# Antibody side chains against the cyclin-dependent kinases regulatory subunit

The target is the cyclin-dependent kinases regulatory subunit from Sarcopterygii.

Target sequence: MAHKQIYYSDKYCDENYEYRHVMLPRELSKQVPKTHLMTEEEWRRLGVQQSLGWVHYMIHEPEPHILLFRRPLPKGQQK

Starting antibody Fv, numbered sequentially along each chain: VH: QVQLVQSGAEVKKPGASVKVSCKAFGYTFTDYLMHWVRQAPGQGLEWVGWIFPRINVTNYAQKFQGRVTMTRDTSISTAYMELSRLRSDDTAVYYCARSGLISRALDIWGQGTMVTVSS VL: DIQMTQSPSSVSASVGDRVTIACRASESVQTLLNWYQQRPGKAPQLLIYAADSLQSGVPSRFSGSGSGTDFTLTINSLQPEDFATYYCQQGFTLRLTFGGGTKLEIK

Predicted starting complex, target first:
């Protein structure tokens, strides 16, 4: 029996992007590719549920199961 | 060994600015958040903000928005906090402290920098 | 912002006693609740992270429990070096908040 509790951080921003961190449960972390950033299809297959436009943009070296996402801010929200 | 070493004590007049530095040793500076936390004499801990050094993104407590600027120099593993338009109630010890990205537990603290604001 | 309320604000106890300190969040922080010890004149030190996980090098007489809004730090068999102020802190939101602190005095 697997308990899927994926943690989704609040969003934070710079002038051009919003960012989010997503932590996978231990049992799912073994399925995270070590050699490439995941496509949308790949991270949705792991159970990550979020709106369109999020990009897995960086591997977090200390804990690779913490997924780092960003997406462009809408043009009217950019500063 | 992992440690954070801060710049020395400062005495400032009201209206001035102060910039405190925090140099990281023994770990990959860009992999962790760097926070600033202050403590006025006899008071509790107050979070000021954090910087994520890898991407140079900051997040500040609402009460400091517009007065605080957090920066870093990744080539020397050093974070900075600058507080402007100082007032007497900004007198406090200012700590830097690091955390991971999720729990944001502050597992390593600097020694603190006393900033005194007086006429 | 999430407000953190600690109780009691101070407590006196004897060596060997069991002490319990409570922390309440104004809304759920799940398990992202951390505890710190601050001895007089020193920087704070992390004791417990993620509600119940003991930081490396912290004595096993310290323990944490809770989830959601209600959390407890317990010190079993109080020692003289445990004279300090204890803070809780939530790390669930991007803006961190601390409890007001609990001052532990040893008789």
């Amino acid at each position: 029996m697997a308990h899927k509790q994926i943690y989704y951080s609040d969003k934070y921003c710079d002038e051009n992007y919003e960012y989010r961190h997503v932590m996978l449960p231990r049992e799912l972390s073994k399925q995270v590719p070590k050699t490439h950033l995941m496509t949308e299809e790949e991270w949705r297959r792991l159970g990550v549920q979020q709106s369109l436009g999020w990009v897995h943009y960086m591997i977090h070296e200390p804990e690779p199961h913490i997924l780092l996402f960003r997406r462009p801010l809408p043009k009217g929200q950019q500063k | 060994q992992v440690q954070l070493v801060q710049s020395g004590a400062e005495v400032k007049k009201p209206g001035a600015s102060v910039k405190v530095s925090c140099k990281a040793f023994g770990y990959t500076f860009t992999d962790y958040l760097m926070h600033w936390v202050r403590q006025a004499p006899g008071q509790g801990l107050e979070w000021v903000g954090w910087i994520f050094p890898r991407i140079n993104v900051t997040n500040y407590a609402q009460k400091f928005q517009g007065r605080v600027t957090m920066t870093r120099d990744t080539s020397i593993s050093t974070a900075y906090m600058e507080l402007s338009r100082l007032r007497s109630d900004d007198t406090a010890v200012y700590y830097c402290a690091r955390s991971g990205l999720i729990s944001r537990a502050l597992d390593i603290w600097g020694q603190g920098t006393m900033v005194t604001v007086s006429s | 912002d999430i407000q953190m309320t600690q109780s009691p604000s101070s407590v006196s106890a004897s060596v060997g006693d069991r002490v319990t300190i409570a922390c309440r969040a104004s809304e759920s922080v799940q398990t992202l609740l951390n505890w710190y010890q601050q001895r007089p004149g020193k920087a704070p030190q992390l004791l417990i992270y993620a509600a119940d996980s003991l930081q490396s090098g912290v004595p096993s007489r310290f323990s944490g429990s809770g989830s959601g809004t209600d959390f407890t730090l317990t010190i079993n068999s109080l020692q003289p070096e445990d004279f300090a102020t204890y803070y809780c802190q939530q790390g669930f939101t991007l803006r961190l908040t601390f409890g007001g602190g609990t001052k532990l005095e040893i008789k």

All structures and binding effects described here come from computational prediction, not laboratory measurement.

## The heavy-chain loops and their light-chain neighbours

Q: Is the variant with heavy-chain p.Arg54Gly and light-chain p.Gln30Gly predicted to bind more strongly than the starting design?

A: No, it is predicted to bind far more weakly. Heavy-chain Arg54 rests against target Met58, while light-chain Gln30 grazes target Tyr7. The variant has no reliable placement on the target. Glycine removes both side chains and may loosen the loops, but this step cannot separate the two replacements.

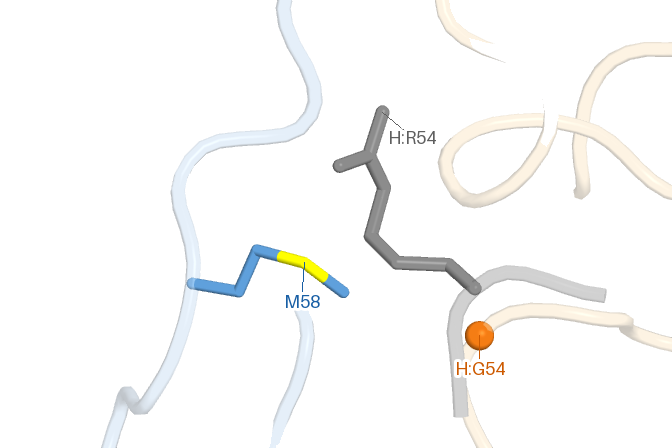
Heavy-chain p.Arg54Gly beside target Met58, with the old side chain gray, the new residue orange and target residues blue. In every panel, a dashed line is a polar contact in that particular model; some don't hold up in repeat predictions, and the text doesn't count them.

Q: If built, would the heavy-chain p.Leu101Val variant beat the running best, still the starting design?

A: Probably not; it is expected to fall far short. Leu101, in CDR-H3, lies against target His21, His60 and Leu68. Valine is also hydrophobic but shorter, so reach may matter, although the variant's pose is too uncertain to confirm this.

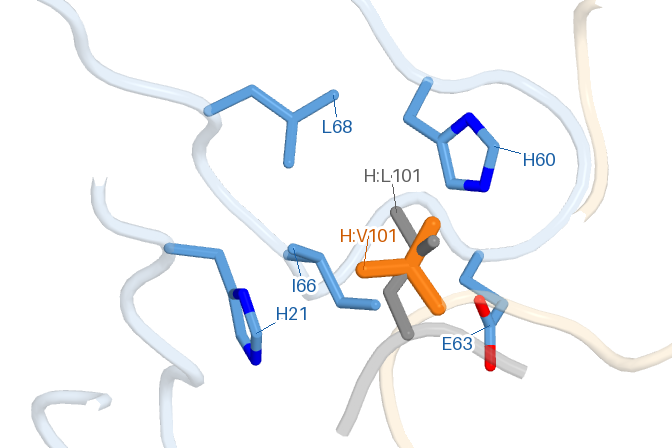
Heavy-chain p.Leu101Val with target His21, His60 and Leu68.

Q: Is heavy-chain p.Phe52Ile likely to strengthen binding?

A: No, predicted binding weakens greatly. Phe52, in CDR-H2, only brushes target Tyr12 and Tyr57, yet isoleucine leaves no dependable pose. Such light contacts do not explain the loss; perhaps the ring supports the loop's shape.

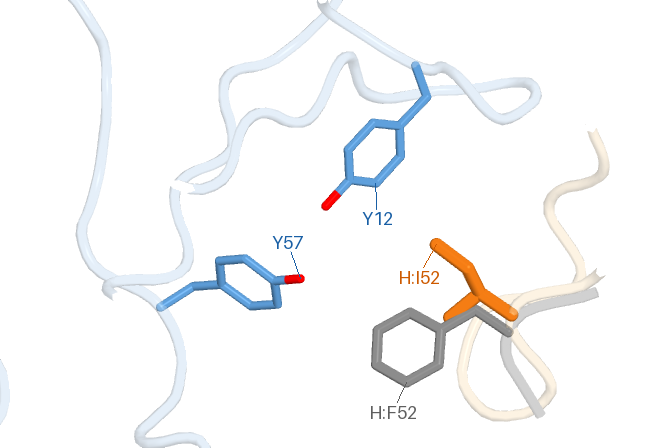
Heavy-chain p.Phe52Ile near target Tyr12 and Tyr57.

Q: Are heavy-chain p.Trp50Tyr and p.Leu101Gln together predicted to bind the target more strongly?

A: No, the modelled binding is much weaker. Trp50 lies against target Tyr12, and tyrosine offers a smaller ring. Glutamine brings a polar amide to where leucine meets target Leu68 and the histidines. Either could explain why the complex becomes uncertain.

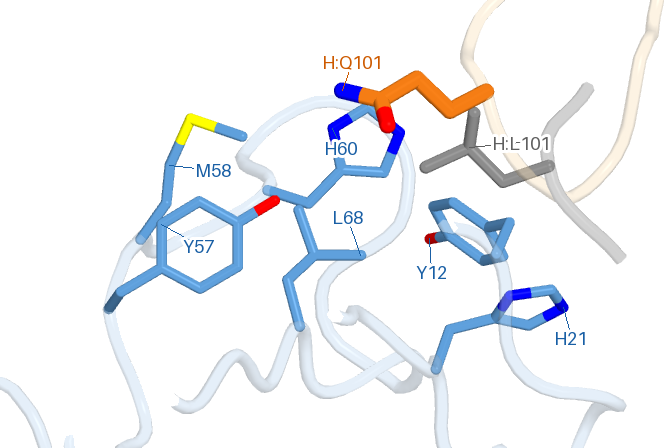
Heavy-chain p.Leu101Gln with target His21, His60 and Leu68.

Q: Would a variant with heavy-chain p.Asp31Met and p.Leu101Gln plus light-chain p.Leu94Phe beat the running best?

A: Probably not; it is predicted to trail badly. Heavy-chain Asp31 touches target Pro62, and light-chain Leu94 touches target Asp10 and Tyr12. The new contacts cannot be read reliably. Glutamine at heavy-chain 101 is again a suspect, though it is not isolated.

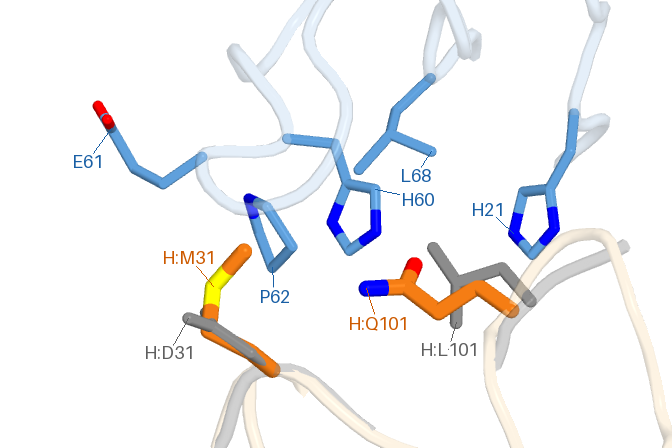
Heavy-chain p.Leu101Gln and p.Asp31Met, laid onto the earlier design's pose, near target His21, His60 and Pro62.

Q: Are heavy-chain p.Arg54Ile and p.Val57Met likely to strengthen binding?

A: No, they are expected to weaken it sharply. Arg54 meets target Met58, and Val57 fits among target Tyr12, Asp14 and Tyr19. No trustworthy pose emerges. Isoleucine may lack arginine's reach, or methionine may crowd a site suited to compact valine.

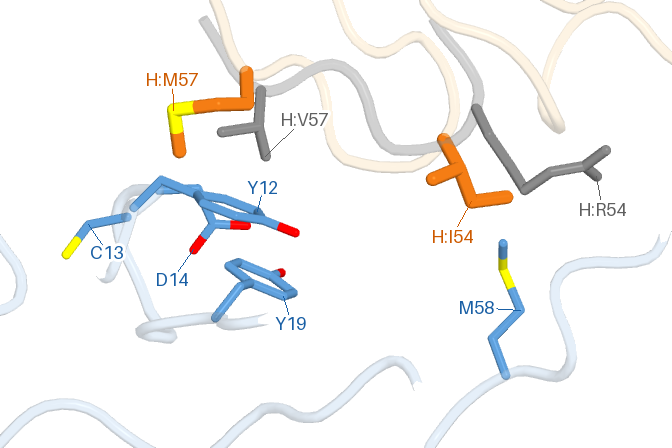
Heavy-chain p.Val57Met and p.Arg54Ile with target Tyr12, Asp14, Tyr19 and Met58.

Q: Is the variant with heavy-chain p.Phe52Tyr and p.Leu101Tyr plus light-chain p.Leu94Tyr predicted to bind more strongly?

A: No, it appears far weaker in the prediction. Heavy-chain Phe52 gains a hydroxyl, and both contacting leucines become bulky rings. Crowding or a buried polar group is plausible, but without a settled pose neither can be located.

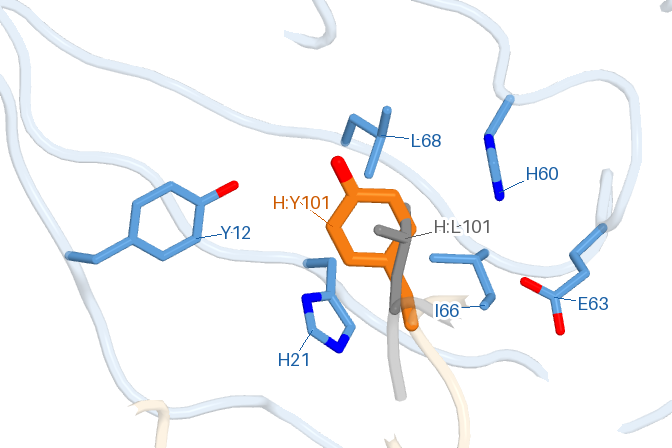
Heavy-chain p.Leu101Tyr among target His21, His60, Ile66 and Leu68.

## Around target Tyr7, Asp10 and Met58

Q: Would combining heavy-chain p.Ile55Met with light-chain p.Leu32Phe and p.Leu94Met beat the running best?

A: Most likely, yes, by a large predicted margin, and all three replacements carry forward. Heavy-chain residue 55 shifts from target Tyr19 to Tyr57 and Met58. Light-chain Phe32 reaches target Tyr7, where leucine has no steady contact. Light-chain Met94 keeps target Asp10 and Tyr12, adds His21 and makes a backbone hydrogen bond to Asp10; its flexible, unbranched side chain may fit more easily. Heavy-chain Ile102 also gains target His21, and light-chain Thr93 gains target Asp10. The credit belongs to the combination.

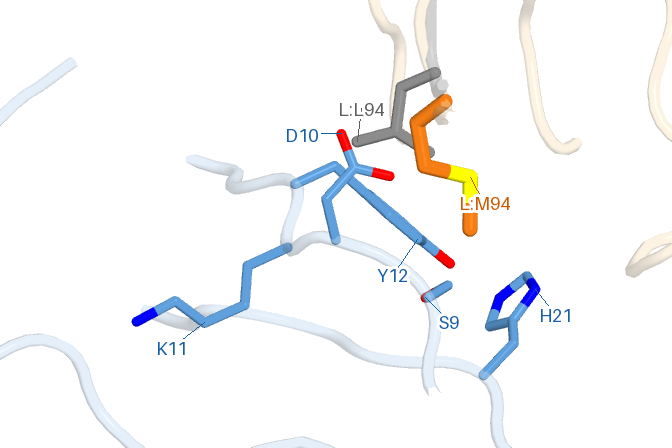
Light-chain p.Leu94Met with target Asp10, Tyr12 and His21.

Q: Are heavy-chain p.Met55Ile and p.Arg104Lys with light-chain p.Met94Leu likely to strengthen binding?

A: No, computed binding drops steeply. Heavy-chain Ile55 returns to target Tyr19, and heavy-chain Lys104 loses arginine's hydrogen bond to target Tyr7. Light-chain Leu94 gives up target His21 and the backbone bond to Asp10. Heavy-chain Leu101 also leaves target His21, and light-chain Thr93 leaves target Asp10, suggesting a wider loosening.

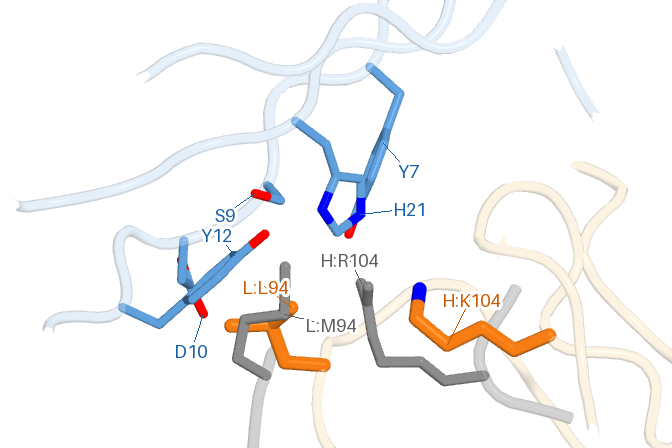
Light-chain p.Met94Leu and heavy-chain p.Arg104Lys near target Tyr7, Asp10 and His21.

Q: With only heavy-chain p.Arg104Lys and light-chain p.Met94Leu, is binding predicted to be stronger?

A: No, it is predicted to be far weaker than for the running best. The replaced residues hold target Tyr7, Asp10, Tyr12 and His21, and the new pose is unresolved. This pair is therefore enough to do harm, though each replacement's share is unknown.

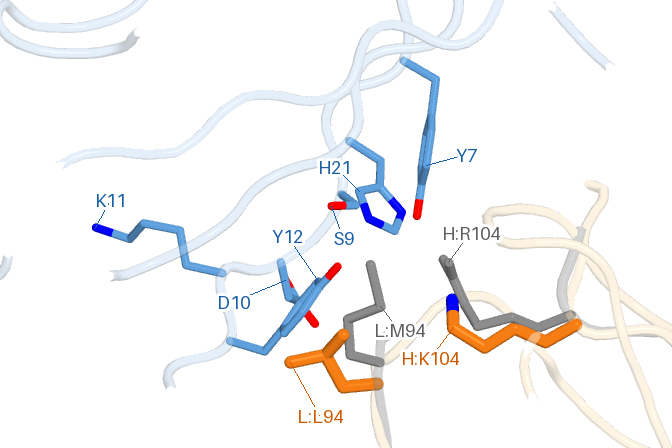
Light-chain p.Met94Leu and heavy-chain p.Arg104Lys with target Tyr7, Asp10, Tyr12 and His21.

Q: If built, would the variant with heavy-chain p.Asp31Val and p.Phe52Met beat the running best?

A: Probably not; it is expected to fall far behind. Val31 keeps target Pro62. Phe52 now lies against target Met58 and Leu68, whereas methionine meets Tyr12 instead. Heavy-chain Val57, Leu101 and Ile102 lose target Asp14, Leu68 and His21, respectively. The ring may organize its neighbours, although losing Asp31's charge could also matter.

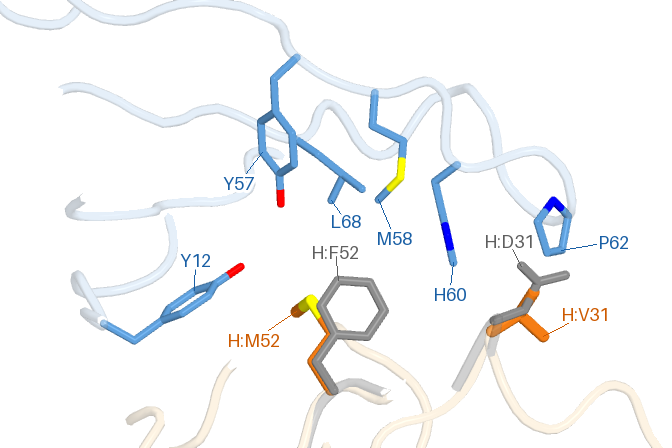
Heavy-chain p.Phe52Met and p.Asp31Val with target Tyr12, Met58, Pro62 and Leu68.

Q: Are heavy-chain p.Arg54Gly and p.Ile102Arg with light-chain p.Phe32Ala likely to strengthen binding?

A: No, a large loss is predicted. Glycine and alanine remove side chains that cover target Met58 and Tyr7. Arginine brings charge and length to where heavy-chain Ile102 meets target Tyr7, His21, Met23 and Ile66. Any of these might account for the lack of a credible pose.

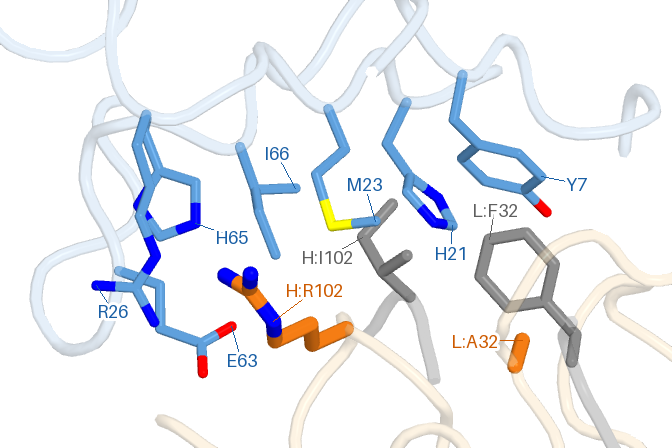
Heavy-chain p.Ile102Arg and light-chain p.Phe32Ala near target Tyr7, Met23 and Ile66.

Q: Is the variant with heavy-chain p.Phe52Val and p.Arg54Phe plus light-chain p.Met94Trp predicted to bind more strongly?

A: No, its modelled binding is far weaker. Both heavy-chain replacements alter residues resting on target Met58, while tryptophan may be too bulky for methionine's place by target Asp10, Tyr12 and His21. The uncertain placement leaves the cause open.

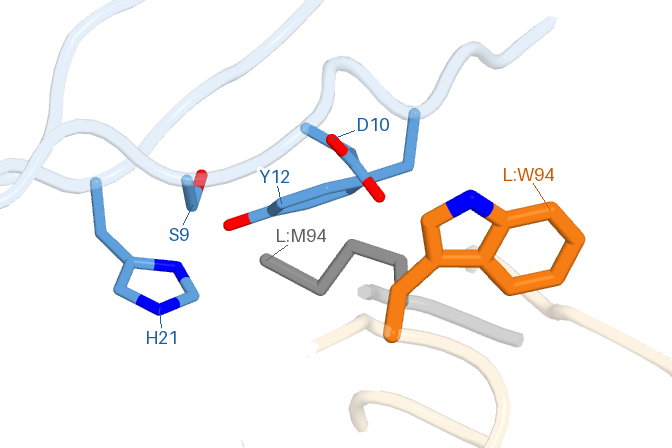
Light-chain p.Met94Trp beside target Asp10, Tyr12 and His21.

Q: Would heavy-chain p.Met55Ile alone beat the running best?

A: Most likely, yes; predicted binding improves, and the replacement is kept. Isoleucine trades target Tyr57 and Met58 for Tyr19, while light-chain Thr93 loses target Asp10. A branched side chain may sit better against the Tyr19 ring. Only light-chain Phe32 and Met94 now differ from the start, so that pair accounts for the earlier gain.

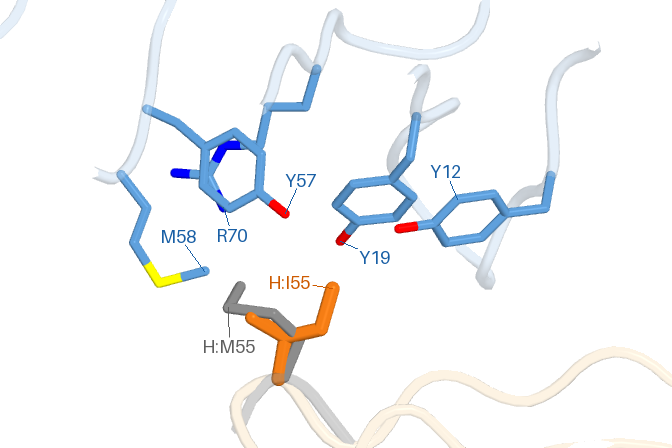
Heavy-chain p.Met55Ile with target Tyr19, Tyr57 and Met58.

## CDR-H3 and the surrounding rim

Q: Are heavy-chain p.Ile102Ser and p.Arg104Lys likely to strengthen binding?

A: Yes, a gain is predicted, and both join the running best. Ser102 gives up isoleucine's contacts with target Tyr7, His21, Met23 and Ile66, but hydrogen-bonds to target Glu63 through backbone and side chain. Lys104 loses the bond to target Tyr7 and only skims it and His21.

Heavy-chain Leu101 moves its backbone bond from target His21 to Glu63 and exchanges Leu68 for Ile66. Heavy-chain Tyr32 gains target Pro62, while heavy-chain Val57 loses target Tyr12. A small hydroxyl suits a carboxylate and plausibly helps the loop settle against Glu63, but neither replacement is tested alone.

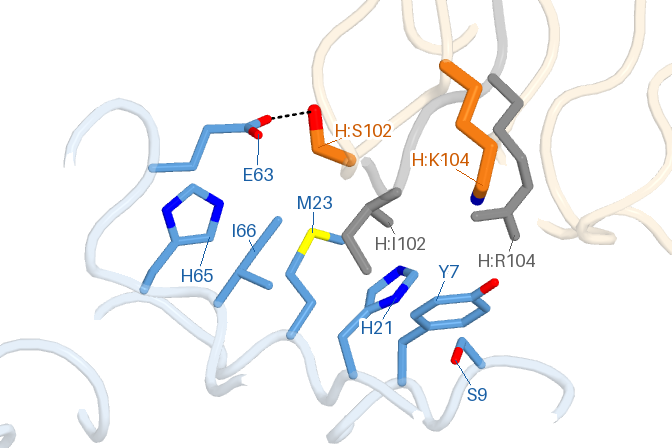
Heavy-chain p.Ile102Ser and p.Arg104Lys with target Tyr7, His21 and Glu63.

Q: Is the variant with heavy-chain p.Tyr32Glu and p.Val57Leu plus light-chain p.Phe32Trp predicted to bind more strongly?

A: No, it is predicted to bind much more weakly. Heavy-chain Glu32 scarcely reaches target Pro62, and its charge may be unwelcome near target Glu61 and Glu63. Heavy-chain Leu57 exchanges target Asp14 for Tyr12. Light-chain Trp32 keeps target Met23 but loses Tyr7. A new hydrogen bond from heavy-chain Ser102 to target His65 apparently cannot compensate.

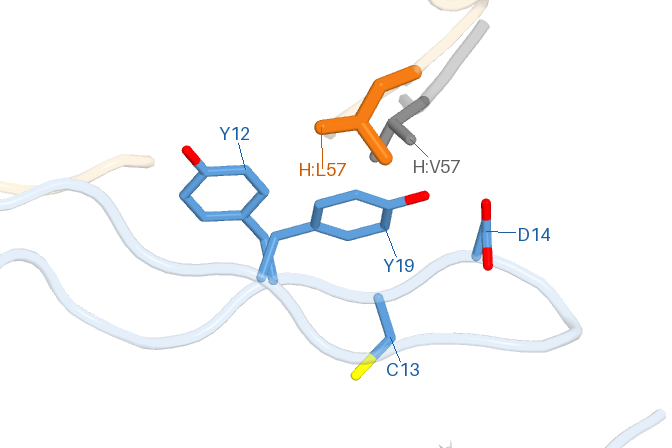
Heavy-chain p.Val57Leu with target Tyr12, Asp14 and Tyr19.

Q: If built, would the light-chain p.Phe32Ile variant beat the running best?

A: Probably not; they are predicted to be about even, so Phe32 stays. Isoleucine keeps target Tyr7 and loses Met23. This suggests that covering Tyr7 matters more and does not require an aromatic ring.

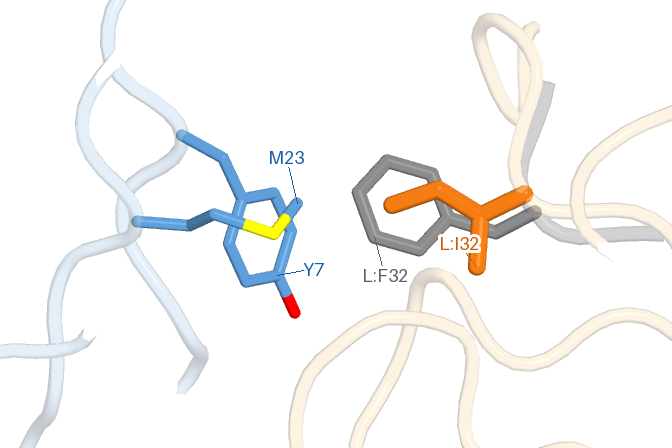
Light-chain p.Phe32Ile beside target Tyr7 and Met23.

Q: Is heavy-chain p.Leu101Thr likely to strengthen binding?

A: No, it is expected to weaken it greatly. Threonine keeps target His21 and His60 and adds hydrogen bonds to His21 and Glu63, but loses Ile66. Heavy-chain Ser102 loses its bonds to target Glu63, and heavy-chain Tyr32 leaves target Pro62. Heavy-chain Val57 gains target Tyr12 and light-chain Met94 gains target Ser9, evidently too little in return. Threonine may compete with its neighbour for Glu63 while offering less hydrophobic surface.

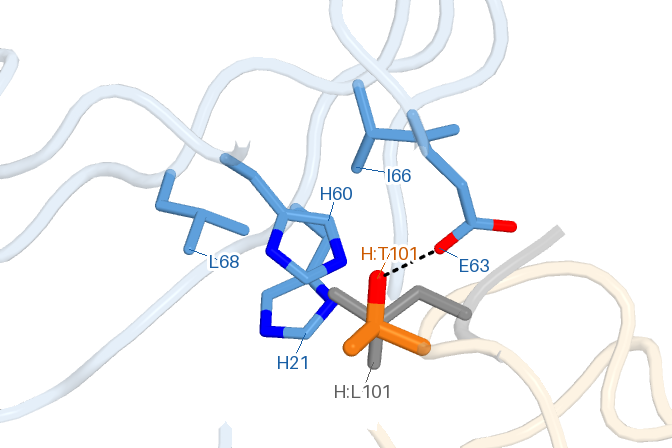
Heavy-chain p.Leu101Thr with target His21, His60, Glu63 and Ile66.

## The whole interface

The best design overall carries heavy-chain p.Ile102Ser and p.Arg104Lys with light-chain p.Leu32Phe and p.Leu94Met. It is predicted to bind far better than the start, through a confidently modelled interface.

Final sequence: VH: QVQLVQSGAEVKKPGASVKVSCKAFGYTFTDYLMHWVRQAPGQGLEWVGWIFPRINVTNYAQKFQGRVTMTRDTSISTAYMELSRLRSDDTAVYYCARSGLSSKALDIWGQGTMVTVSS VL: DIQMTQSPSSVSASVGDRVTIACRASESVQTFLNWYQQRPGKAPQLLIYAADSLQSGVPSRFSGSGSGTDFTLTINSLQPEDFATYYCQQGFTMRLTFGGGTKLEIK

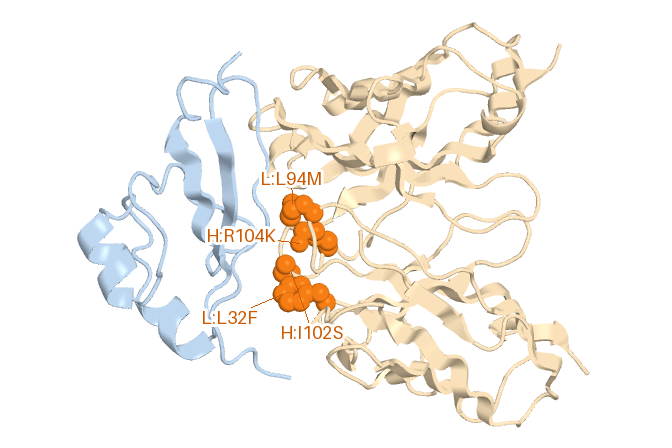
The final complex, with the target pale blue, the binder pale orange and side chains that differ from the start as orange spheres.

In CDR-H3, the predictions favor leucine at heavy-chain 101, against target His21, His60 and Ile66. Next to it they favor small, polar Ser102, bonded to target Glu63 and introduced together with Lys104.

On the light chain, they favor flexible Met94 against target Asp10, Tyr12 and His21, and phenylalanine or isoleucine at position 32 against target Tyr7. Light-chain Phe92, never varied, also holds Tyr7.

Elsewhere on the heavy chain, they favor keeping Asp31 and Tyr32 on target Pro62, aromatic Trp50 on target Tyr12, Phe52 and long Arg54 on target Met58, and branched Ile55 and Val57 on target Tyr19.

They most directly disfavor shortening heavy-chain Leu101 or exchanging heavy-chain Phe52 for isoleucine. Combined replacements also caution against rings at light-chain 94, larger residues at heavy-chain 57 and an acid at heavy-chain 32. Extra hydrogen bonds alone do not ensure a better prediction; the neighbouring contacts appear to matter as well.